# Substitutions in a nanobody directed at a YdhG-like protein

The target was a bacterial YdhG-like domain-containing protein.

Target sequence: MAEHKWHEEFAALKKIVLSAHLTEETKWGCACFTYNDQNVVLIHGFKEYCALLFFKGSIMHDPENILVQQTANVQAGRQLRFTGLAEIKKQAKVIKDYVEEAIRVEKSGAKVEFKDTNDFPMADEFLQKLDEHPALAEAFYALTPGRQRGYLLHFSSAKQSKTRESRVEKCMPQILAGKGLDD

Starting nanobody, numbered sequentially along the chain: QVQLAESGGGLVQAGGSLRLSCAASGRSIENLFVGWFRQAPGKERDFVAGIGGEFGSTYYADSVKGRFTITRDNYKNTLYLQMDSLKPEDTAVYYCKGEYLNYETLKGAEVWGQGTLVTVSS

In silico complex, binder last:
């Protein structure tokens, strides 16, 4: 079979995950581990790292502060990321502890409440530009909800009005072109 | 948004070769299960070949094994199907399919290309 970049790392991660009480399935071309038919954790590879993706990562305890949010638009999923086999072997107990925490969350019946785009704050500086530029408003609301949220978070995360205004002005051409923040 | 675009179909004589391409956008092809399906007139879409699963394994339908080769080029974000020793029975519209996890919704999604016609004359 063709060698995958993360072959040894995936095998090591799978061994750790299977030491917990999860069922292995193949979904979306990936090893996906379930509890009572619910997705708990998935093994995935990227150009610069391999990862465990926890489906309810946002509500897991993270005592080592090592869960990573892929983008500001990813509300529920969180990753543990690795760049080599030695790192995975060294962290095996921590990884197992996080898998057990994911199982605890699933057993509790807790669910992640996804926010609608309407629940995301809109910076006053962006509102002003939408009022001033009907074409901008038309282009913004034609974007997918995810792209809309990306811009809203980008603008509102700046604490100073001058920074928010600058961010809005820099993004107007991308919005008018129908593109998202990271396109 | 994941999109797939096929190319490379055409008319070829039996025994000949064609190479189909499927250009992916919106996601790295490494994070998809991707494959080729084909649909002959009056028939359902049949699996031809796929690449993905754990560690990028390849899979082939029995009818094409040994004649077709699926590959992917991660730099070009493109899936290929090299079709050799073509037979009239290979005549079909060939579709590229991708299966992926949407990280923002955490739901599975699939996407199909538009299809490319391959005609193998006797």
């Amino acid at each position: 079979m063709a060698e995958h970049k993360w072959h040894e790392e995936f095998a090591a991660l799978k061994k750790i995950v299977l030491s917990a009480h999860l069922t292995e399935e193949t979904k979306w071309g990936c090893a996906c581990f379930t509890y009572n038919d619910q997705n708990v954790v998935l093994i995935h590879g990227f150009k610069e790292y391999c990862a465990l993706l926890f489906f309810k990562g946002s509500i897991m305890h993270d005592p080592e502060n090592i869960l990573v949010q892929q983008t500001a638009n990813v509300q529920a999923g969180r990753q543990l990321r690795f760049t080599g086999l030695a790192e995975i072997k060294k962290q095996a107990k921590v990884i197992k502890d996080y898998v057990e925490e994911a199982i605890r969350v699933e057993k509790s019946g807790a669910k992640v409440e996804f926010k609608d785009t309407n629940d995301f704050p809109m910076a006053d500086e962006f509102l002003q530009k939408l009022d001033e530029h009907p074409a901008l408003a038309e282009a913004f609301y034609a974007l997918t909800p995810g792209r809309q949220r990306g811009y809203l978070l980008h603008f509102s995360s700046a604490k100073q009005s001058k920074t928010r205004e600058s961010r809005v002005e820099k993004c107007m051409p991308q919005i008018l072109a129908g593109k998202g923040l990271d396109d | 948004q994941v999109q797939l675009a096929e190319s490379g179909g055409g008319l070829v004589q039996a025994g000949g070769s064609l190479r189909l391409s499927c250009a992916a956008s919106g996601r790295s092809i490494e994070n998809l299960f991707v494959g080729w399906f084909r649909q002959a007139p009056g028939k359902e879409r049949d699996f031809v070949a796929g690449i993905g699963g754990e560690f990028g394994s390849t899979y082939y339908a029995d009818s094409v094994k040994g004649r077709f080769t699926i590959t992917r080029d991660n730099y070009k974000n493109t899936l290929y199907l090299q079709m050799d020793s073509l037979k009239p029975e290979d005549t079909a519209v060939y579709y590229c399919k991708g299966e992926y996890l949407n990280y923002e919704t955490l739901k599975g999604a699939e996407v199909w290309g538009q299809g490319t016609l391959v005609t193998v004359s006797s």

Every structure and binding outcome below was computed, and none was measured.

## 1. Asn31Gln and Glu104Lys

Asn31Gln with Glu104Lys gave a much worse predicted binder than the starting design, which remained the incumbent. Asn31 in CDR1 had rested against target His44, and Glu104 in CDR3 against target Asn73. The variant lengthened one side chain and reversed the charge of the other. It could not be placed reliably on the target, so neither effect could be traced.

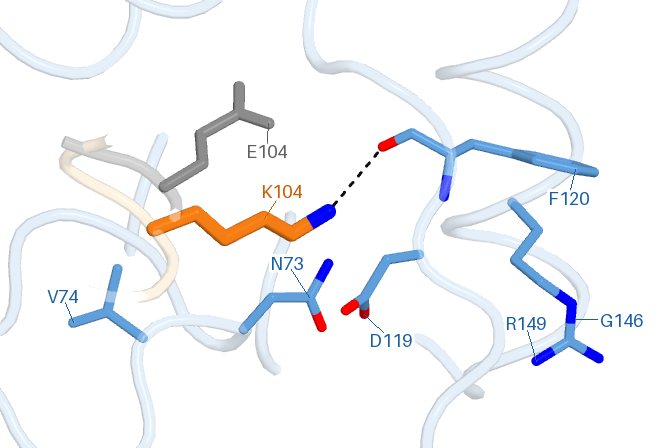
Glu104Lys near target Asn73 and Val74, with the old side chain in gray, the new one in orange and target residues in blue. In every panel, a dashed line is a polar contact in that particular model; the discussion ignores those that don't recur across predictions.

## 2. Glu54Tyr

The predicted affinity conferred by Glu54Tyr exceeded that of the incumbent, and the substitution was carried forward. Glu54 in CDR2 had formed a salt bridge with target Lys14 but lay near the like charge of target Glu24. Tyrosine instead lay against target His4, Trp6 and Phe10, hydrogen-bonded to the backbone of Lys5 and Trp6, and bonded to His4 through its own backbone. Aromatic packing, new hydrogen bonds and relief of repulsion probably outweighed the lost salt bridge.

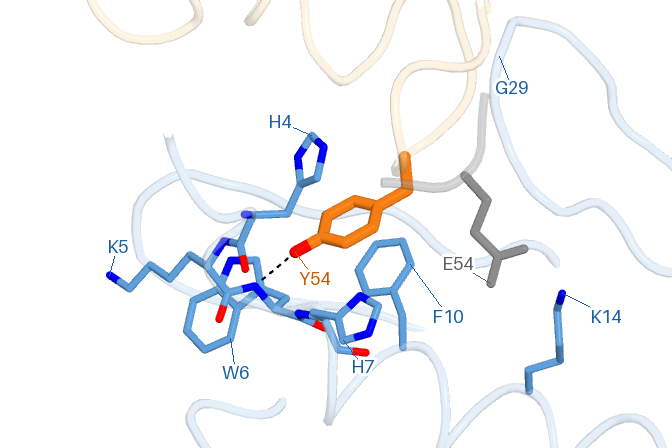
Glu54Tyr with target His4, Lys5, Trp6, Phe10 and Lys14.

## 3. Tyr54Arg, Glu99Ile and Leu106Asn

Tyr54Arg, Glu99Ile and Leu106Asn together amounted to a large predicted setback, with no dependable model of the complex. In CDR3, Glu99 had only grazed target Trp28, whereas Leu106 had covered target Phe55 and Ala76. Putting polar asparagine on that hydrophobic patch was a plausible cost, as was losing the Tyr54 ring, but the contributions were not separable.

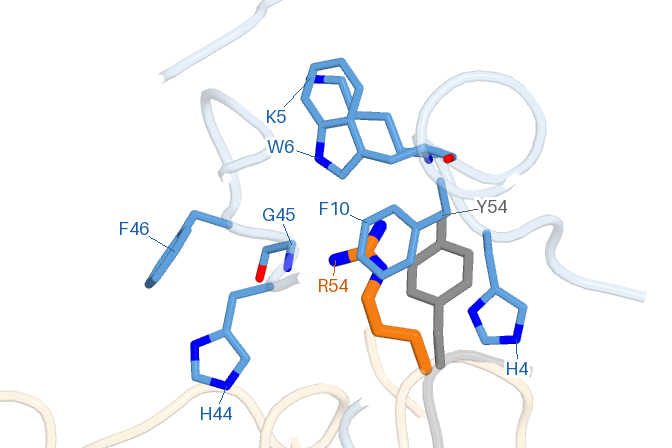
Tyr54Arg, superposed on the incumbent's pose, with target His4, Trp6 and Phe10.

## 4. Ala109Leu

The Ala109Leu variant was expected to bind more loosely than the incumbent. Ala109 in CDR3 had made no consistent contact, and leucine only brushed target Trp28. The binder moved, losing the hydrogen bonds from Asn31 to the backbone of target Gly45 and from Gly53 to target Gly29, along with Tyr54's packing against target His4. Added bulk at the periphery apparently disturbed more than it supplied.

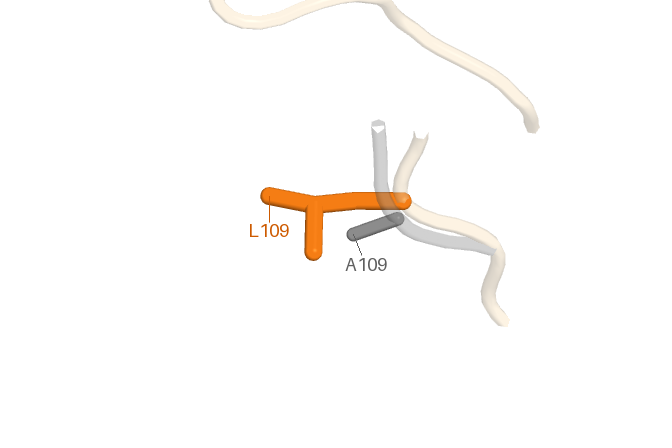
Ala109Leu, with the incumbent superposed on the new pose and no target residue close enough to draw.

## 5. Leu101Trp and Tyr103Lys

With Leu101Trp and Tyr103Lys, predicted affinity worsened sharply, and no credible binding arrangement emerged. In CDR3, Leu101 had sat against target Trp28 and Phe55, while Tyr103 had contacted target His44, Leu53 and Gln70 and hydrogen-bonded to His44. Tryptophan may have been too large for the first site, or charged lysine ill suited to the partly hydrophobic second.

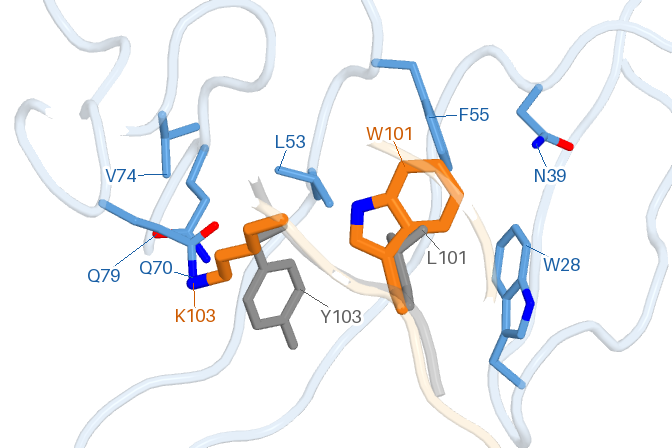
Leu101Trp and Tyr103Lys, superposed on the incumbent's pose, with target Trp28, Leu53, Phe55 and Gln70.

## 6. Tyr54Gly, Gly56Ala and Tyr100Arg

Introducing Tyr54Gly, Gly56Ala and Tyr100Arg lowered predicted binding. Glycine kept none of Tyr54's contacts, and neighbouring position 56 stayed clear of the target. In a displaced pose, the backbone of Arg100 bonded to target Trp28, which Tyr100 had only skimmed, and binder Glu99 also engaged Trp28. These gains seemingly did not offset the missing ring, the lost backbone anchors at target Gly29 and Gly45, and the separation of binder Phe55 from target His7.

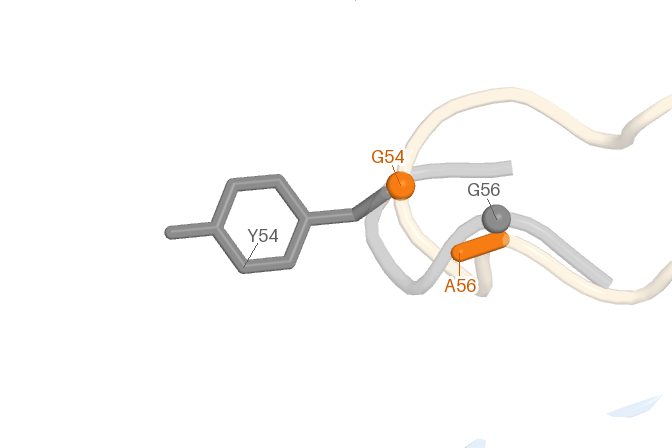
Tyr54Gly and Gly56Ala, with the incumbent superposed on the new pose and no target residue within drawing range.

## 7. Gly56Ser, Glu104Asp and Leu106Ala

Gly56Ser, Glu104Asp and Leu106Ala gave a far worse predicted binder whose placement was uncertain. Gly56 had no lasting contact to lose, but Glu104 had hydrogen-bonded to target Asn73, and Leu106 had lain across target Phe55 and Ala76. Both CDR3 substitutions shortened a contacting side chain, possibly leaving its partners out of reach.

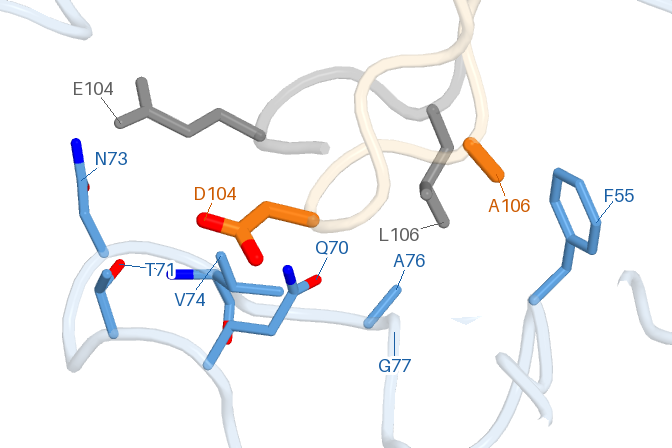
Glu104Asp and Leu106Ala, superposed on the incumbent's pose, with target Phe55, Asn73 and Ala76.

## 8. Leu101Ile and Leu106Thr

The modelled affinity conferred by Leu101Ile and Leu106Thr trailed that of the incumbent. Isoleucine preserved the contacts with target Trp28 and Phe55, whereas threonine kept target Phe55 but no longer reached Ala76. Binder Tyr103 picked up target Phe46, and Asn31 lost its bond to target Gly45. Thinner hydrophobic cover at position 106 was a reasonable explanation, although it was not isolated.

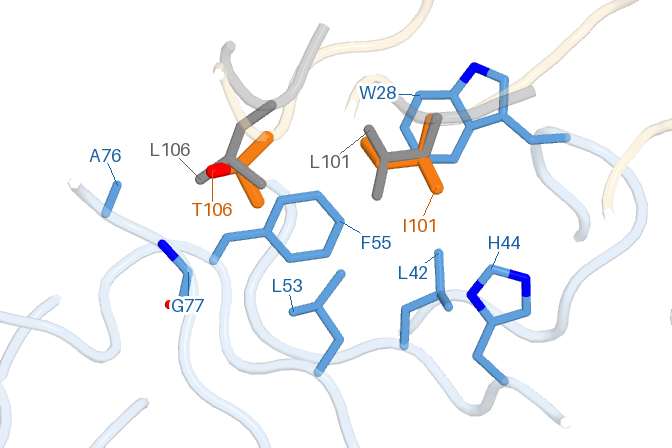
Leu101Ile and Leu106Thr with target Trp28, Phe55 and Ala76.

## 9. Tyr54Asp and Tyr103Phe

Tyr54Asp with Tyr103Phe was a predicted setback. The binder repositioned, Asp54 found no stable partner, and the backbone bond between binder Gly53 and target Gly29 disappeared. Phe103 lay against target His44, Phe46 and Leu53 but, lacking a hydroxyl, gave up the hydrogen bond to His44; contact with Gln70 also went. Either position could have accounted for the decline.

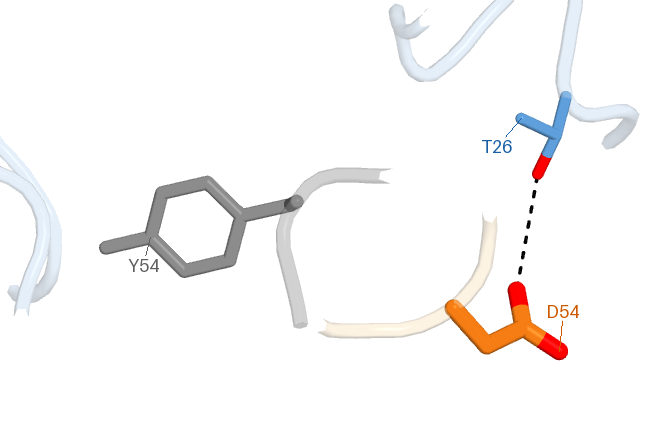
Tyr54Asp near target Thr26, with the incumbent superposed on the new pose.

## 10. Tyr54Ile, Phe55Ala and Glu104Gln

The variant carrying Tyr54Ile, Phe55Ala and Glu104Gln was computed to bind less tightly than the incumbent. Ile54 retained only target Phe10. Binder Phe55 had packed against target His4 and His7, whereas alanine merely grazed Met1. Gln104 stayed beside target Asn73 without the hydrogen bond, and Tyr103 left target Leu53 as the binder shifted. Removing both CDR2 rings probably weakened the hold on the target's N-terminal region.

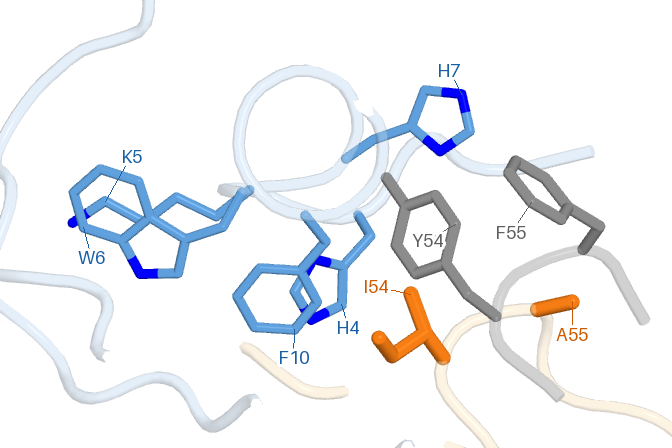
Tyr54Ile and Phe55Ala with target His4, Trp6, His7 and Phe10.

## 11. Tyr103Leu

With Tyr103Leu alone, predicted affinity worsened. Leucine contacted target His44 and Phe46 but lost Leu53, Gln70 and the hydrogen bond to His44. The binder's position also changed, weakening CDR2: Gly53 lost its bond to target Gly29, and Tyr54 its bond to target Lys5 and its packing against Trp6. Together with the phenylalanine variant, this suggested that position 103 benefited from a hydrogen-bonding group as well as nonpolar surface.

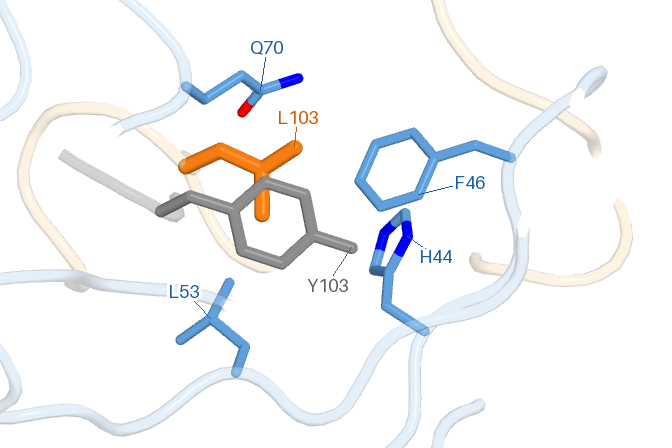
Tyr103Leu with target His44, Phe46, Leu53 and Gln70, the incumbent superposed on the new pose.

## 12. Leu32Pro and Leu101Pro

Introducing Leu32Pro and Leu101Pro greatly reduced predicted binding and left no trustworthy pose. Leu32 in CDR1 had lightly touched target Trp28 and Gly29, and Leu101 had packed against target Trp28 and Phe55. Proline restricts the backbone and removes its hydrogen-bond donor, so either loop may have been distorted.

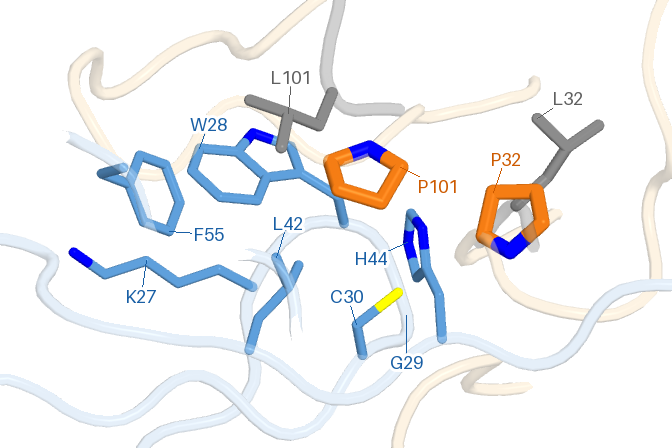
Leu32Pro and Leu101Pro, superposed on the incumbent's pose, with target Trp28, Gly29 and Phe55.

## 13. Phe33His, Tyr100Met and Gly108Tyr

Phe33His, Tyr100Met and Gly108Tyr gave a much worse predicted binder. All three original residues had been in marginal contact with target Trp28. The variant docked differently: His33 met target Leu127, Met100 had no persistent partner, and Tyr108 lay against target Trp28, Met122, Asp124 and Leu127, hydrogen-bonding to Asp124. These contacts belonged to another binding mode, which apparently did not compensate for leaving the earlier one.

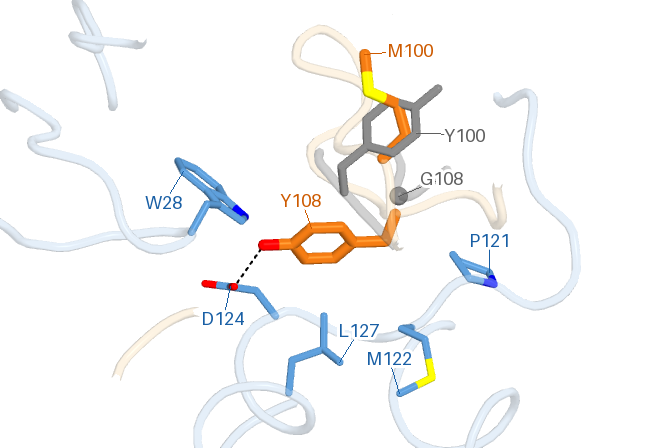
Gly108Tyr and Tyr100Met with target Trp28, Met122, Asp124 and Leu127, the incumbent superposed on the new pose.

## 14. Leu32Met and Gly52Leu

The predicted affinity conferred by Leu32Met and Gly52Leu exceeded that of the incumbent, and both were carried forward. Met32 extended leucine's light contact with target Trp28 and Gly29 to Cys30. Leu52 in CDR2 brushed target Gly29, where glycine had made no regular contact. Binder Phe33 gained a backbone-to-backbone hydrogen bond with target Trp28, and Tyr103 gained contact with target Phe46. The direct contacts explained little, so the pair may have helped by seating the neighbouring residues better.

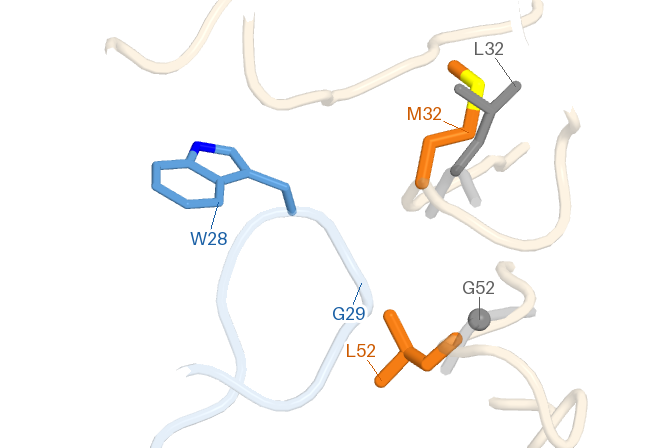
Leu32Met and Gly52Leu with target Trp28 and Gly29.

## 15. Leu52Ser, Tyr54Asp and Tyr103Thr

Leu52Ser, Tyr54Asp and Tyr103Thr together were a predicted improvement and formed the new incumbent. The binder settled into an adjusted pose, with Ser52 lightly touching target Thr26, Gly29 and Cys30. Asp54 gave up tyrosine's contacts with target residues 4 to 7 but kept Phe10, fitted against Gly29 and Cys30, and hydrogen-bonded to the backbone of Gly29 and Ala31. Thr103 retained target His44, Phe46 and Leu53, and its hydrogen bond went to Gln70 instead of His44.

In CDR1, Arg27 now bonded to target His44 and Glu30 engaged target His4. The backbone bonds of binder Phe33 and Gly53 were lost, as was Glu104's packing against target Asn73. Aspartate had found no partner in variant 9, so its fit here probably depended on the surrounding substitutions and the pose.

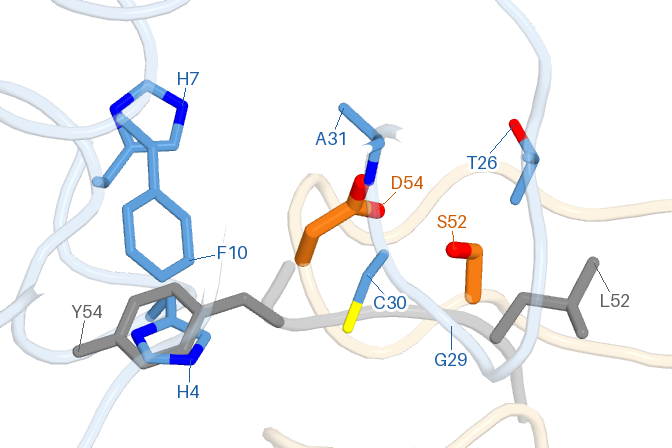
Tyr54Asp and Leu52Ser with target Phe10, Thr26, Gly29, Cys30 and Ala31.

## 16. Arg27Gly, Leu101Met and Glu104Ile

The variant carrying Arg27Gly, Leu101Met and Glu104Ile was expected to bind far more loosely than the incumbent. Glycine removed Arg27's bond to target His44, and Met101 exchanged target Trp28 and Leu42 for Phe55. Glu104 had bonded to target Thr71 and contacted Val74, whereas isoleucine only skimmed Gln38. The binder moved, with Phe33 gaining target Trp28 and Leu106 losing target Leu53. Losing both polar anchors plausibly contributed.

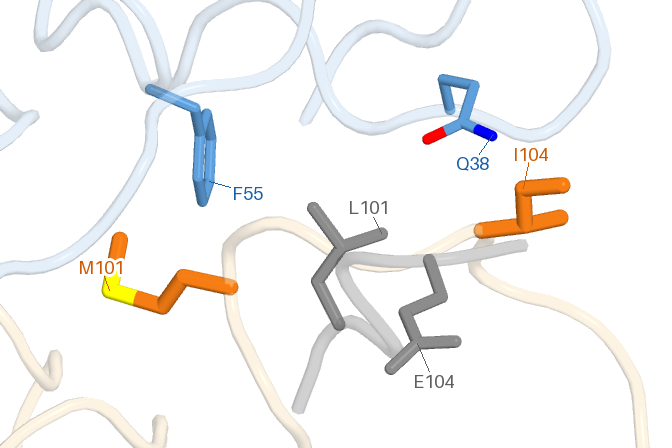
Glu104Ile and Leu101Met with target Gln38 and Phe55, the incumbent superposed on the new pose.

## The best design and what the predictions favor

Variant 15 was the best overall, with a confidently modelled interface and much stronger predicted binding than the start. Its net substitutions were Leu32Met, Gly52Ser, Glu54Asp and Tyr103Thr.

Final sequence: QVQLAESGGGLVQAGGSLRLSCAASGRSIENMFVGWFRQAPGKERDFVAGISGDFGSTYYADSVKGRFTITRDNYKNTLYLQMDSLKPEDTAVYYCKGEYLNTETLKGAEVWGQGTLVTVSS

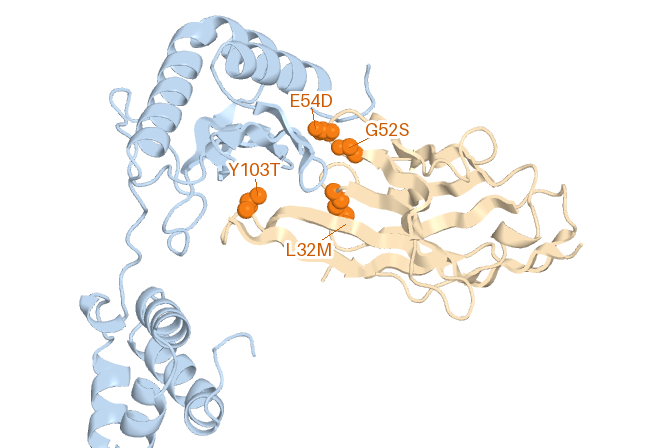
The whole final complex, with the target in pale blue, the binder in pale orange and side chains that differ from the start as orange spheres.

In CDR3, the predictions favored leucine at binder positions 101 and 106, covering target Trp28 and Leu42, and Leu53, Phe55 and Ala76, respectively. Position 103 did best with a hydroxyl-bearing residue, tyrosine or threonine, that could both pack and hydrogen-bond among target His44, Phe46, Leu53 and Gln70. Glu104 supplied a polar link to the target loop around Thr71. Every variant altering 101, 104 or 106 fared worse, though always alongside other substitutions.

In CDR2, the favored designs kept aromatic Phe55, finally set against the target helix at His7, Phe10, Ala11 and Lys14. Position 54 was best filled by a residue that contacted target Phe10 and bonded to target backbone: tyrosine in one pose, or aspartate in another, accompanied by Ser52 and Thr103. In CDR1, polar Arg27, Glu30 and Asn31 secured target His4, Lys5, His44 and Gly45, while framework Asn74 bonded to the backbone of target Glu3.

The predictions argued against extra bulk at binder position 109 and a purely hydrophobic residue at 103. They also disfavored combinations that put proline in the contacting loops, trimmed Leu106 or removed polar anchors without replacing them.